Engineer: The target is a 4Fe-4S ferredoxin-type domain-containing protein, and the binder is a nanobody.

Target sequence: MPKYGLLIDYDFCTGCHVCEVACKQEHNRPPGDWGIHVMEVEPKIAGGKLYYFPFPTDHCNLCGKRIAKGLQPACVQHCQANVMKFGKIEELINYIQGKTKTVLWVPH

Starting nanobody: QLQLVESGGGLVQAGGSMRLSCAASGSIIDYPVGWHRQAPGKQRELVAAIFDDVTDYDDSVKGRFTISRDNTKNTVYLQMNSLKVEDTAVYYCARHDFIPPSWTYWGQGTQVTVSS

This is the structural model for those sequences.
């Protein structure tokens, strides 16, 4: 049973791509292997705005070794816009209230 | 209100072994649990941690210390082998919360003294 996830408030994502680099460096990922990938949604298909969405992939392992020693997942810790939270699903749900464009991601 | 209680400390000769226990009054199985230690005049340091099936150790104790847990007893253990004088410290058990990320709950500590 999945217990943990990532809460992503993408309304405020700036598209800086730091989460991608942090994840690659933390896990020594080879080229083409992304644990999280920032997706761009063009203004033409998104109502005249450019959106970015940090998308966790199937390669995401939620940074278990970092979590064990009291650190946040690499993507969460290094997100400059502070748009991501890690935690138990039941706790993360409390942070959705009153928010828009917020996604709870459960990778496994 | 979660309470953590350490036990098992005491005096031991260098090269010896000792097992510490951390009993919890509530659930700790879904959170990181760590053993920290503080020697006189030094900062508290994390020496071993467990979260789910993942463990992590400070380099100074790798191969000598083993963290484990018994979920049926809500208890985390630290098995310490090949003890050295520099392992002398007060050992604390702590649980890490996620929101906000913090070592939030601490035991009162148990003294480990390693004599040469």
């Amino acid at each position: 049973m999945p217990k943990y996830g990532l809460l992503i408030d993408y309304d405020f994502c700036t598209g800086c791509h730091v989460c991608e680099v942090a994840c690659k460096q933390e896990h020594n990922r080879p080229p083409g292997d992304w644990g999280i990938h920032v997706m761009e949604v063009e203004p033409k298909i998104a109502g005249g705005k450019l959106y970015y969405f940090p998308f966790p992939t199937d390669h995401c392992n939620l940074c278990g070794k970092r979590i064990a020693k009291g650190l946040q997942p690499a993507c969460v810790q290094h997100c400059q816009a502070n748009v991501m939270k890690f935690g138990k699903i039941e706790e993360l749900i409390n942070y959705i209230q009153g928010k828009t464009k917020t996604v709870l991601w459960v990778p496994h | 209100q979660l309470q953590l209680v350490e036990s098992g400390g005491g005096l031991v000769q260098a090269g010896g072994s000792m097992r510490l226990s951390c009993a919890a009054s509530g659930s700790i199985i879904d959170y990181p649990v760590g053993w920290h230690r503080q020697a006189p005049g030094k900062q508290r340091e994390l020496v071993a941690a467990i979260f789910d099936d993942v463990t992590d150790y400070d380099d100074s104790v790798k191969g000598r210390f083993t963290i484990s847990r018994d979920n049926t007893k809500n208890t985390v253990y630290l098995q310490m082998n090949s003890l050295k004088v520099e392992d002398t410290a007060v050992y604390y058990c702590a649980r890490h919360d996620f929101i906000p990320p913090s070592w939030t709950y601490w035991g009162q500590g148990t003294q480990v003294t390693v004599s040469s």

Numbering each chain sequentially, without an antibody scheme, where do they meet?

Analyst: The site spans the target's N-terminus around Tyr4, a helix and loop from Gly64 to Gln72, and a strand and helix from Lys85 to Tyr95. It mixes nonpolar patches with several lysines. All structures and binding effects here are a model's presumably reasonable guesses, not measurements.

Engineer: Binder Val54 in CDR2 touches target Lys65, and Pro101 in CDR3 touches target Gln72. Is binding enhanced by V54A+P101I?

Analyst: No, it is predicted to be greatly diminished. No reliable binding pose emerges, so neither substitution can be singled out.

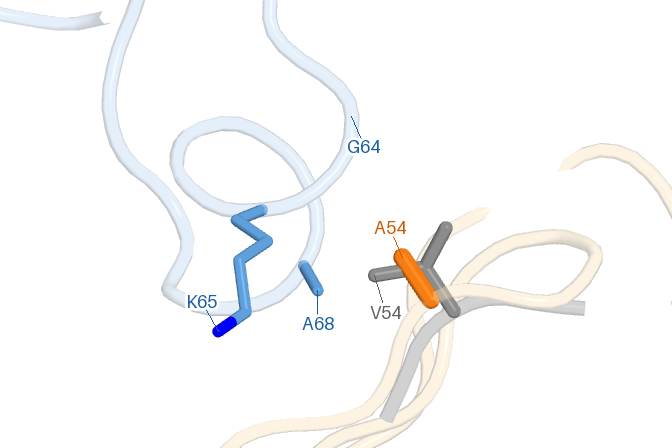
V54A beside target Gly64, Lys65 and Ala68, with the old side chain gray, the new one orange and target residues blue. Only one of the repeated predictions is pictured each time, with dashes for its possible hydrogen bonds; the text follows the consensus of the predictions, so the two can differ.

Engineer: Binder Phe51 in CDR2 contacts target Tyr4, Ile67 and Ala68; Phe98 in CDR3 contacts target Tyr4, Ile67 and Phe86 through Lys88. True or false: F51V+F98V makes a weaker binder.

Analyst: True, it is predicted to become far weaker, with no dependable placement. Removing both rings may sacrifice too much nonpolar contact.

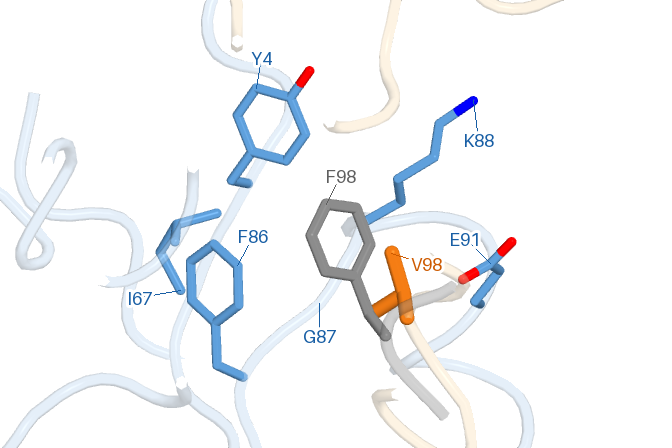
F98V overlaid on the earlier pose, near target Tyr4, Ile67 and Phe86.

Engineer: Binder Asp30 in CDR1 forms salt bridges with target Lys3 and Lys88 and a backbone hydrogen bond to Tyr4. Is D30I+F98Y, which also alters the ring against target Phe86, expected to be affinity-enhancing or affinity-reducing?

Analyst: Expected to be strongly reducing. The pose is uncertain, but isoleucine cannot pair with lysines, and tyrosine's hydroxyl may be costly to bury.

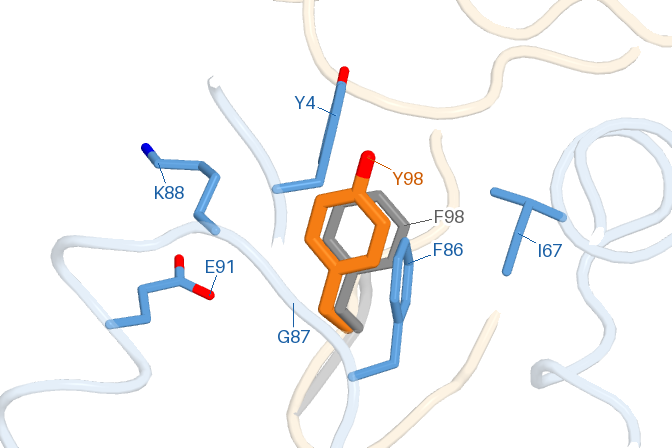
F98Y near target Tyr4, Ile67 and Phe86.

Engineer: Does F51I+F98A, replacing both binder rings that touch target Ile67, enhance binding?

Analyst: No, predicted binding falls sharply, without a convincing pose. Alanine probably leaves much of Phe98's space empty.

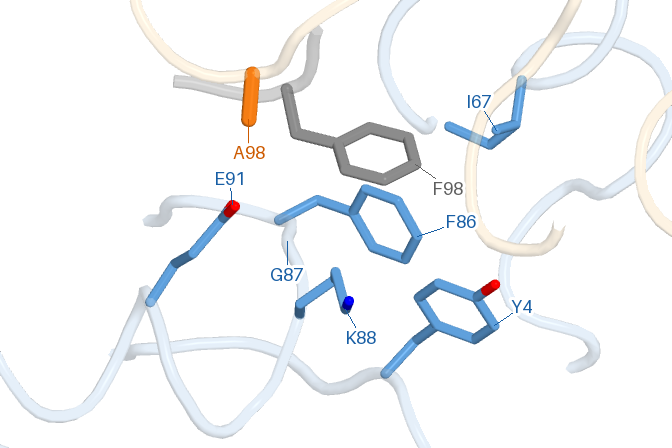
F98A overlaid on the earlier pose, near target Ile67 and Phe86.

Engineer: Binder Ile50 only grazes target Ala68, which neighboring Phe51 rests against. True or false: I50Q+F51Y weakens binding.

Analyst: True, modelled binding is far weaker, and the placement is unresolved. Ile50 may support CDR2 from within, a job polar glutamine would do poorly.

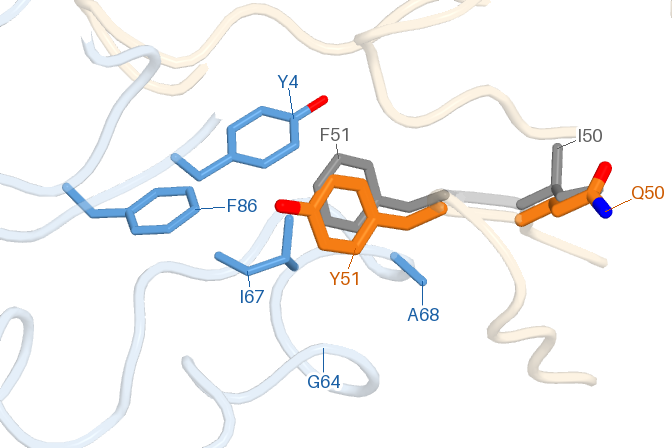
I50Q+F51Y near target Tyr4, Ile67 and Ala68.

Engineer: Binder Ala49 in CDR2 brushes target Ala68 and Lys69, while Pro101 meets target Gln72. Should A49M+P101L raise or lower affinity?

Analyst: It is expected to lower it greatly. No trustworthy pose shows why, though methionine might crowd the target helix.

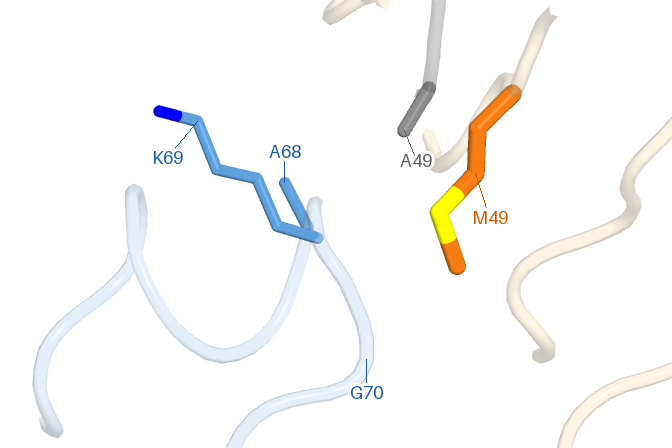
A49M near target Ala68, Lys69 and Gly70.

Engineer: Binder Pro32 in CDR1 shares target Ile67 and Ala68 with Phe51. Is binding enhanced by P32L+F51V?

Analyst: Yes, it is predicted to be enhanced, and this variant replaces the starting design as the running best. Leu32 touches target Ala68, while Val51 keeps the ring's partners and adds target Met1. Binder Asp52 now hydrogen-bonds to Met1's backbone, and binder Asp56 reaches Ala68. Asp30 loses its salt bridge to target Lys88, and binder Tyr31 its hydrogen bond to target Glu91. The smaller valine may let CDR2 settle closer, though the substitutions are not separated here.

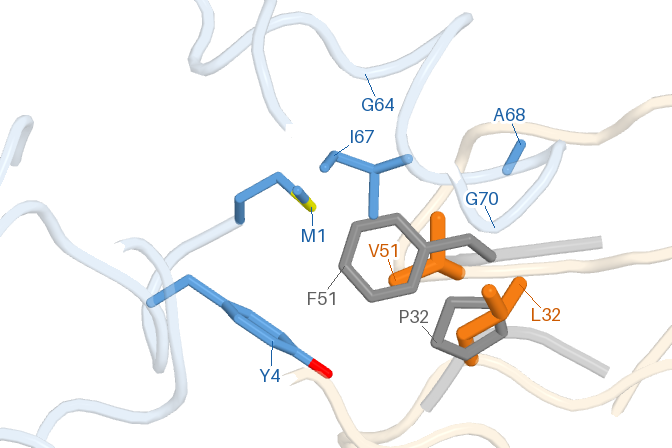
P32L+F51V near target Met1, Tyr4, Ile67 and Ala68.

Engineer: Binder Asp30 now touches target Lys3, with backbone hydrogen bonds to Tyr4 and Lys88. Phe98 lies against target Ile67, Gly70 and Phe86. True or false: adding D30I+F98G weakens binding.

Analyst: True, predicted binding is much weaker, with no credible pose. Losing both a negative charge near lysines and an aromatic ring is the likely cost.

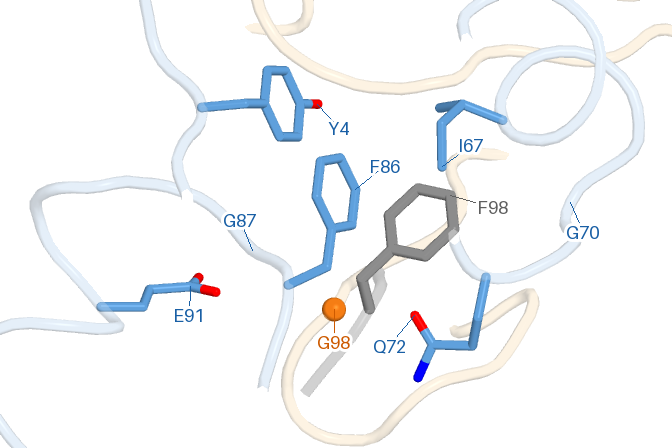
F98G overlaid on the earlier pose, near target Ile67, Gly70 and Phe86.

Engineer: Binder Asp56 in CDR2 touches target Ala68 and forms a salt bridge with Lys69. Ile99 in CDR3 nestles among target Lys85, Gly87, Glu91, Leu92 and Tyr95. Is D56N+I99Y expected to enhance or reduce affinity?

Analyst: Expected to reduce it. Asn56 keeps both neighbors but loses the salt bridge. Tyr99 hydrogen-bonds to target Lys85 and touches Tyr95, but gives up the rest. Either lost charge pairing or a poorer fit could be responsible.

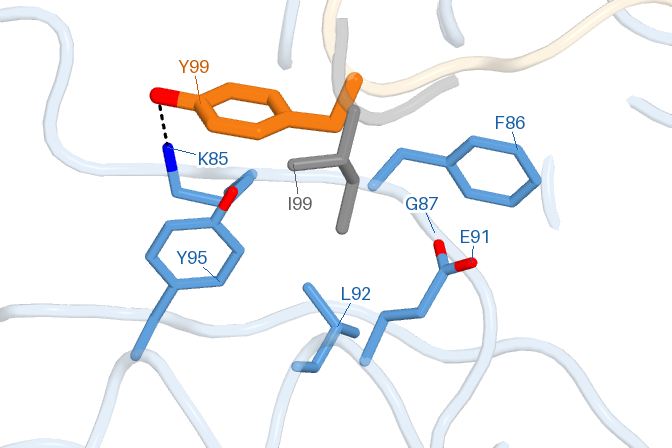
I99Y near target Lys85, Leu92 and Tyr95.

Engineer: In CDR1, Asp30 leans on target Lys3 and Tyr31 on target Lys88. Does D30Y+Y31I enhance binding?

Analyst: No, computed binding is greatly diminished. Tyr30 touches target Pro2 and Lys3, but Ile31 hardly reaches Lys88. Binder Arg95 comes near that lysine, and Asp56 loses its salt bridge, suggesting a worse charge match.

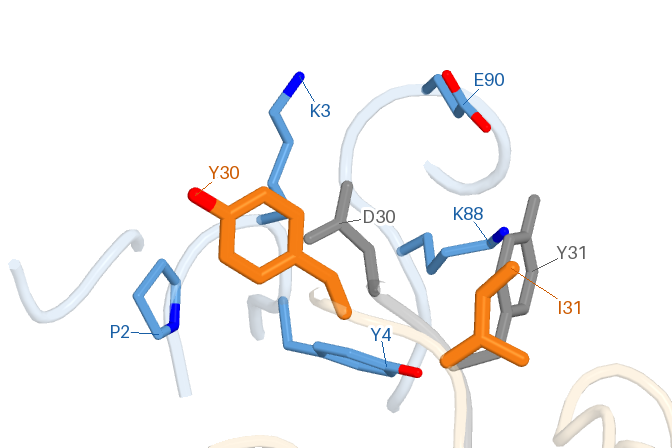
D30Y+Y31I near target Pro2, Lys3 and Lys88.

Engineer: Binder Leu32 contacts target Ala68, and Ile99 the patch around target Leu92. True or false: L32P+I99S makes a weaker binder.

Analyst: True, far weaker in the prediction, with no settled pose. Small, polar serine probably cannot cover that largely nonpolar patch.

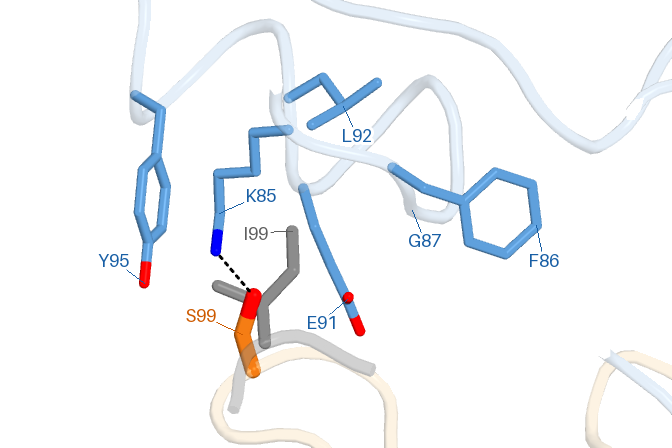
I99S near target Lys85, Leu92 and Tyr95.

Engineer: With Asp30 against target Lys3 and Pro101 against target Gln72, is D30N+P101I affinity-enhancing or affinity-reducing?

Analyst: Expected to be strongly reducing. Asn30 keeps the backbone hydrogen bonds but leaves Lys3, Ile101 still touches Gln72, and CDR2 loses target Met1. Removing a negative charge beside lysines may be what matters.

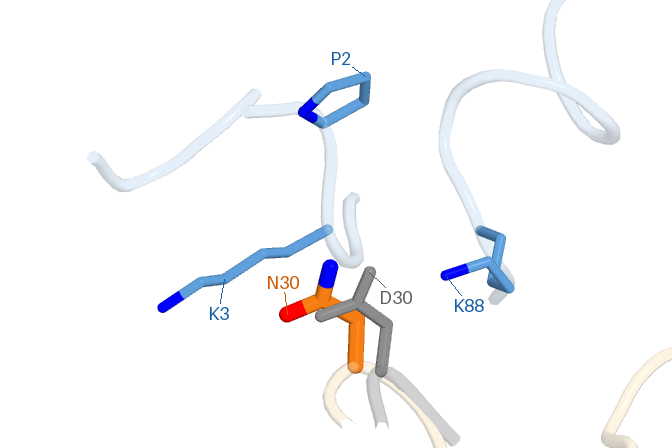
D30N near target Pro2, Lys3 and Lys88.

Engineer: Binder Val54 now touches target Gly64. Is binding enhanced by D30N+V54A, which also changes the aspartate beside target Lys3?

Analyst: No, predicted binding drops steeply. Both new residues keep their predecessors' contacts, although CDR2 again loses target Met1. The local contacts explain little, but the shared D30N points tentatively to charge.

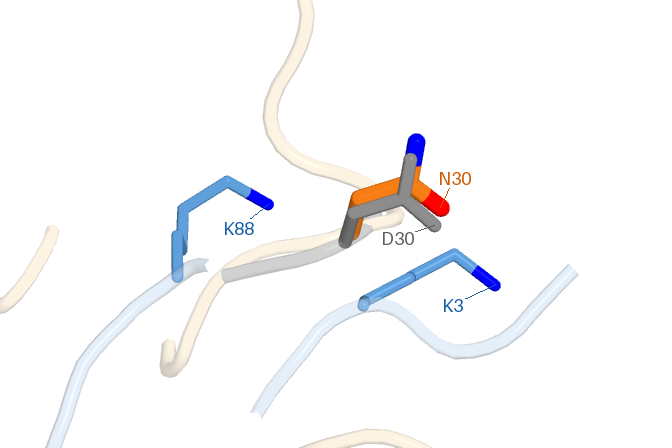
D30N near target Lys3 and Lys88.

Engineer: True or false: D30Q+P101S, at the binder positions facing target Lys3 and Gln72, weakens binding.

Analyst: True, it is modelled as weaker. Gln30 shifts to target Met1, keeping the backbone bond to Tyr4 but not Lys88. Ser101 and the Phe98 backbone hydrogen-bond to target Gln72, perhaps partly offsetting the missing aspartate.

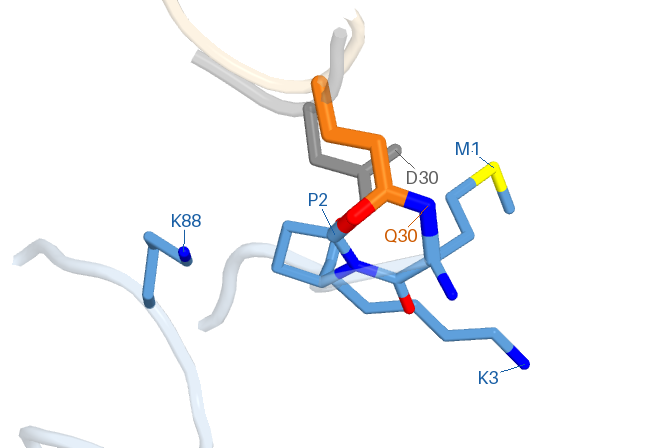
D30Q near target Met1, Lys3 and Lys88.

Engineer: Leu32 sits on target Ala68, and Phe98 on target Ile67, Gly70 and Phe86. Should L32Y+F98S raise or lower affinity?

Analyst: It is expected to lower it greatly, and the binder cannot be placed reliably. That fits the other variants with a small residue at 98, though Tyr32 might also crowd the helix.

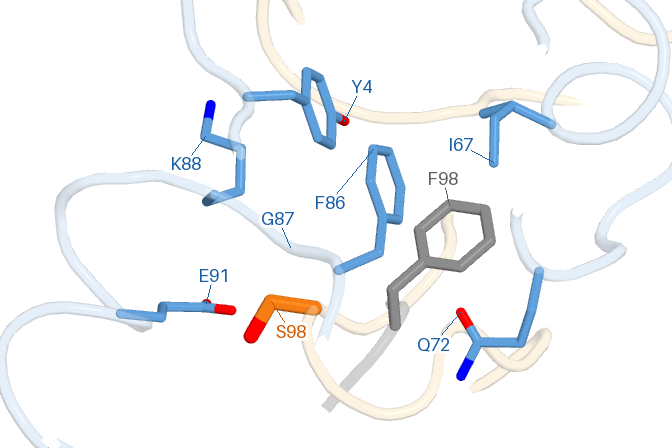
F98S overlaid on the earlier pose, near target Ile67 and Phe86.

Engineer: Binder Tyr31 rests on target Lys88, and Asp52 hydrogen-bonds to target Met1's backbone. Does Y31M+D52L enhance binding?

Analyst: No, it is predicted to be much diminished. Met31 touches target Pro2, Tyr4 and Lys88, and Leu52 moves to Tyr4. However, Asp30 loses its Lys3 contact and Tyr4 hydrogen bond, and binder Arg95 approaches Lys88. A displaced CDR1 and charge repulsion may outweigh the new packing.

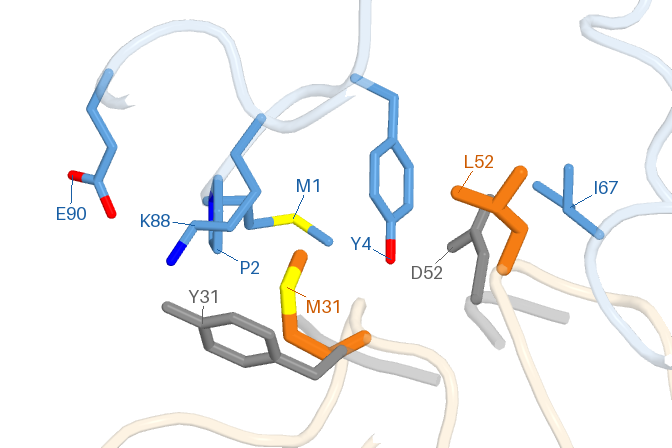
Y31M+D52L near target Met1, Pro2, Tyr4 and Lys88.

Engineer: True or false: L32P+P101N, changing the binder's contacts with target Ala68 and Gln72, makes a weaker binder.

Analyst: False; its predicted binding barely shifts, and the running best stays. Pro32 still touches Ala68, Asn101 hydrogen-bonds to Gln72, and Tyr31 gains a hydrogen bond to target Lys88. These bonds may balance CDR2's lost contacts with target Met1. Leucine at 32 appears dispensable here.

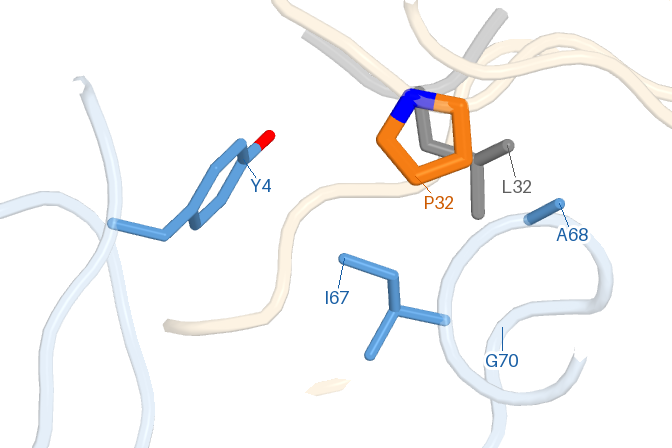
L32P near target Ile67 and Ala68.

Engineer: Asp52 meets target Met1, and Phe98 meets target Ile67, Gly70 and Phe86. Is D52V+F98W expected to be affinity-enhancing or affinity-reducing?

Analyst: Expected to be enhancing, so it becomes the running best. Trp98 keeps those partners and adds target Leu71 and Gln72. Val52 trades Met1 for target Pro2, and Ile99 loses target Gly87. The broader ring plausibly fills the site better, though valine may contribute too.

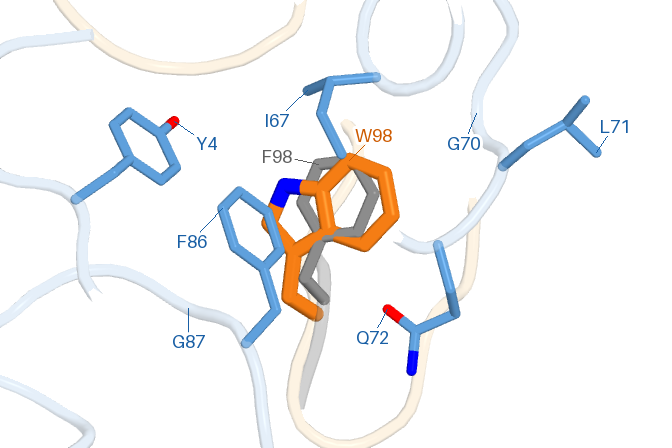
F98W near target Ile67, Leu71, Gln72 and Phe86.

Engineer: Which design is best overall?

Analyst: The one carrying P32L+F51V+D52V+F98W. It is predicted to bind better than the start, with moderate confidence in its interface.

Its sequence: QLQLVESGGGLVQAGGSMRLSCAASGSIIDYLVGWHRQAPGKQRELVAAIVVDVTDYDDSVKGRFTISRDNTKNTVYLQMNSLKVEDTAVYYCARHDWIPPSWTYWGQGTQVTVSS

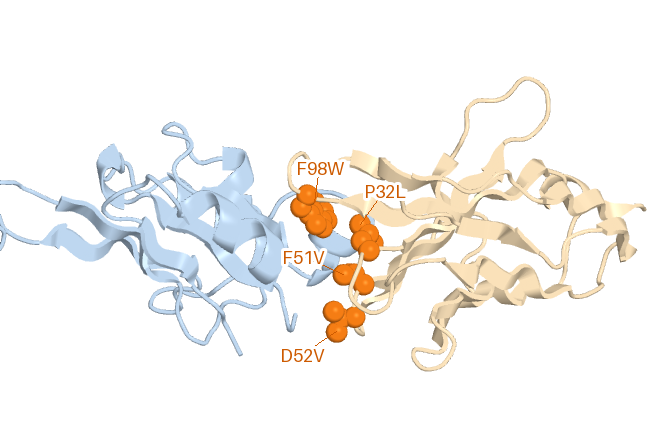
The whole final complex, with the target pale blue, the binder pale orange and side chains differing from the start as orange spheres.

Engineer: What does this target want from a binder?

Analyst: The predictions favor a nonpolar center: a large aromatic at binder position 98 against target Ile67 and Phe86, isoleucine at 99 against target Leu92 and Tyr95, and compact valines at 51 and 52 toward the target's N-terminus. Around it, they favor aspartates at 30 and 56, facing target Lys3 and Lys69, and tyrosine at 31 against target Lys88. Binder position 32 accepts leucine or proline, and 101 proline or possibly asparagine.

They disfavor shrinking 98, putting serine or tyrosine at 99, neutralizing 30 or 56, and bringing positive charge near target Lys88. Because every variant pairs substitutions, each preference for a single position remains an inference.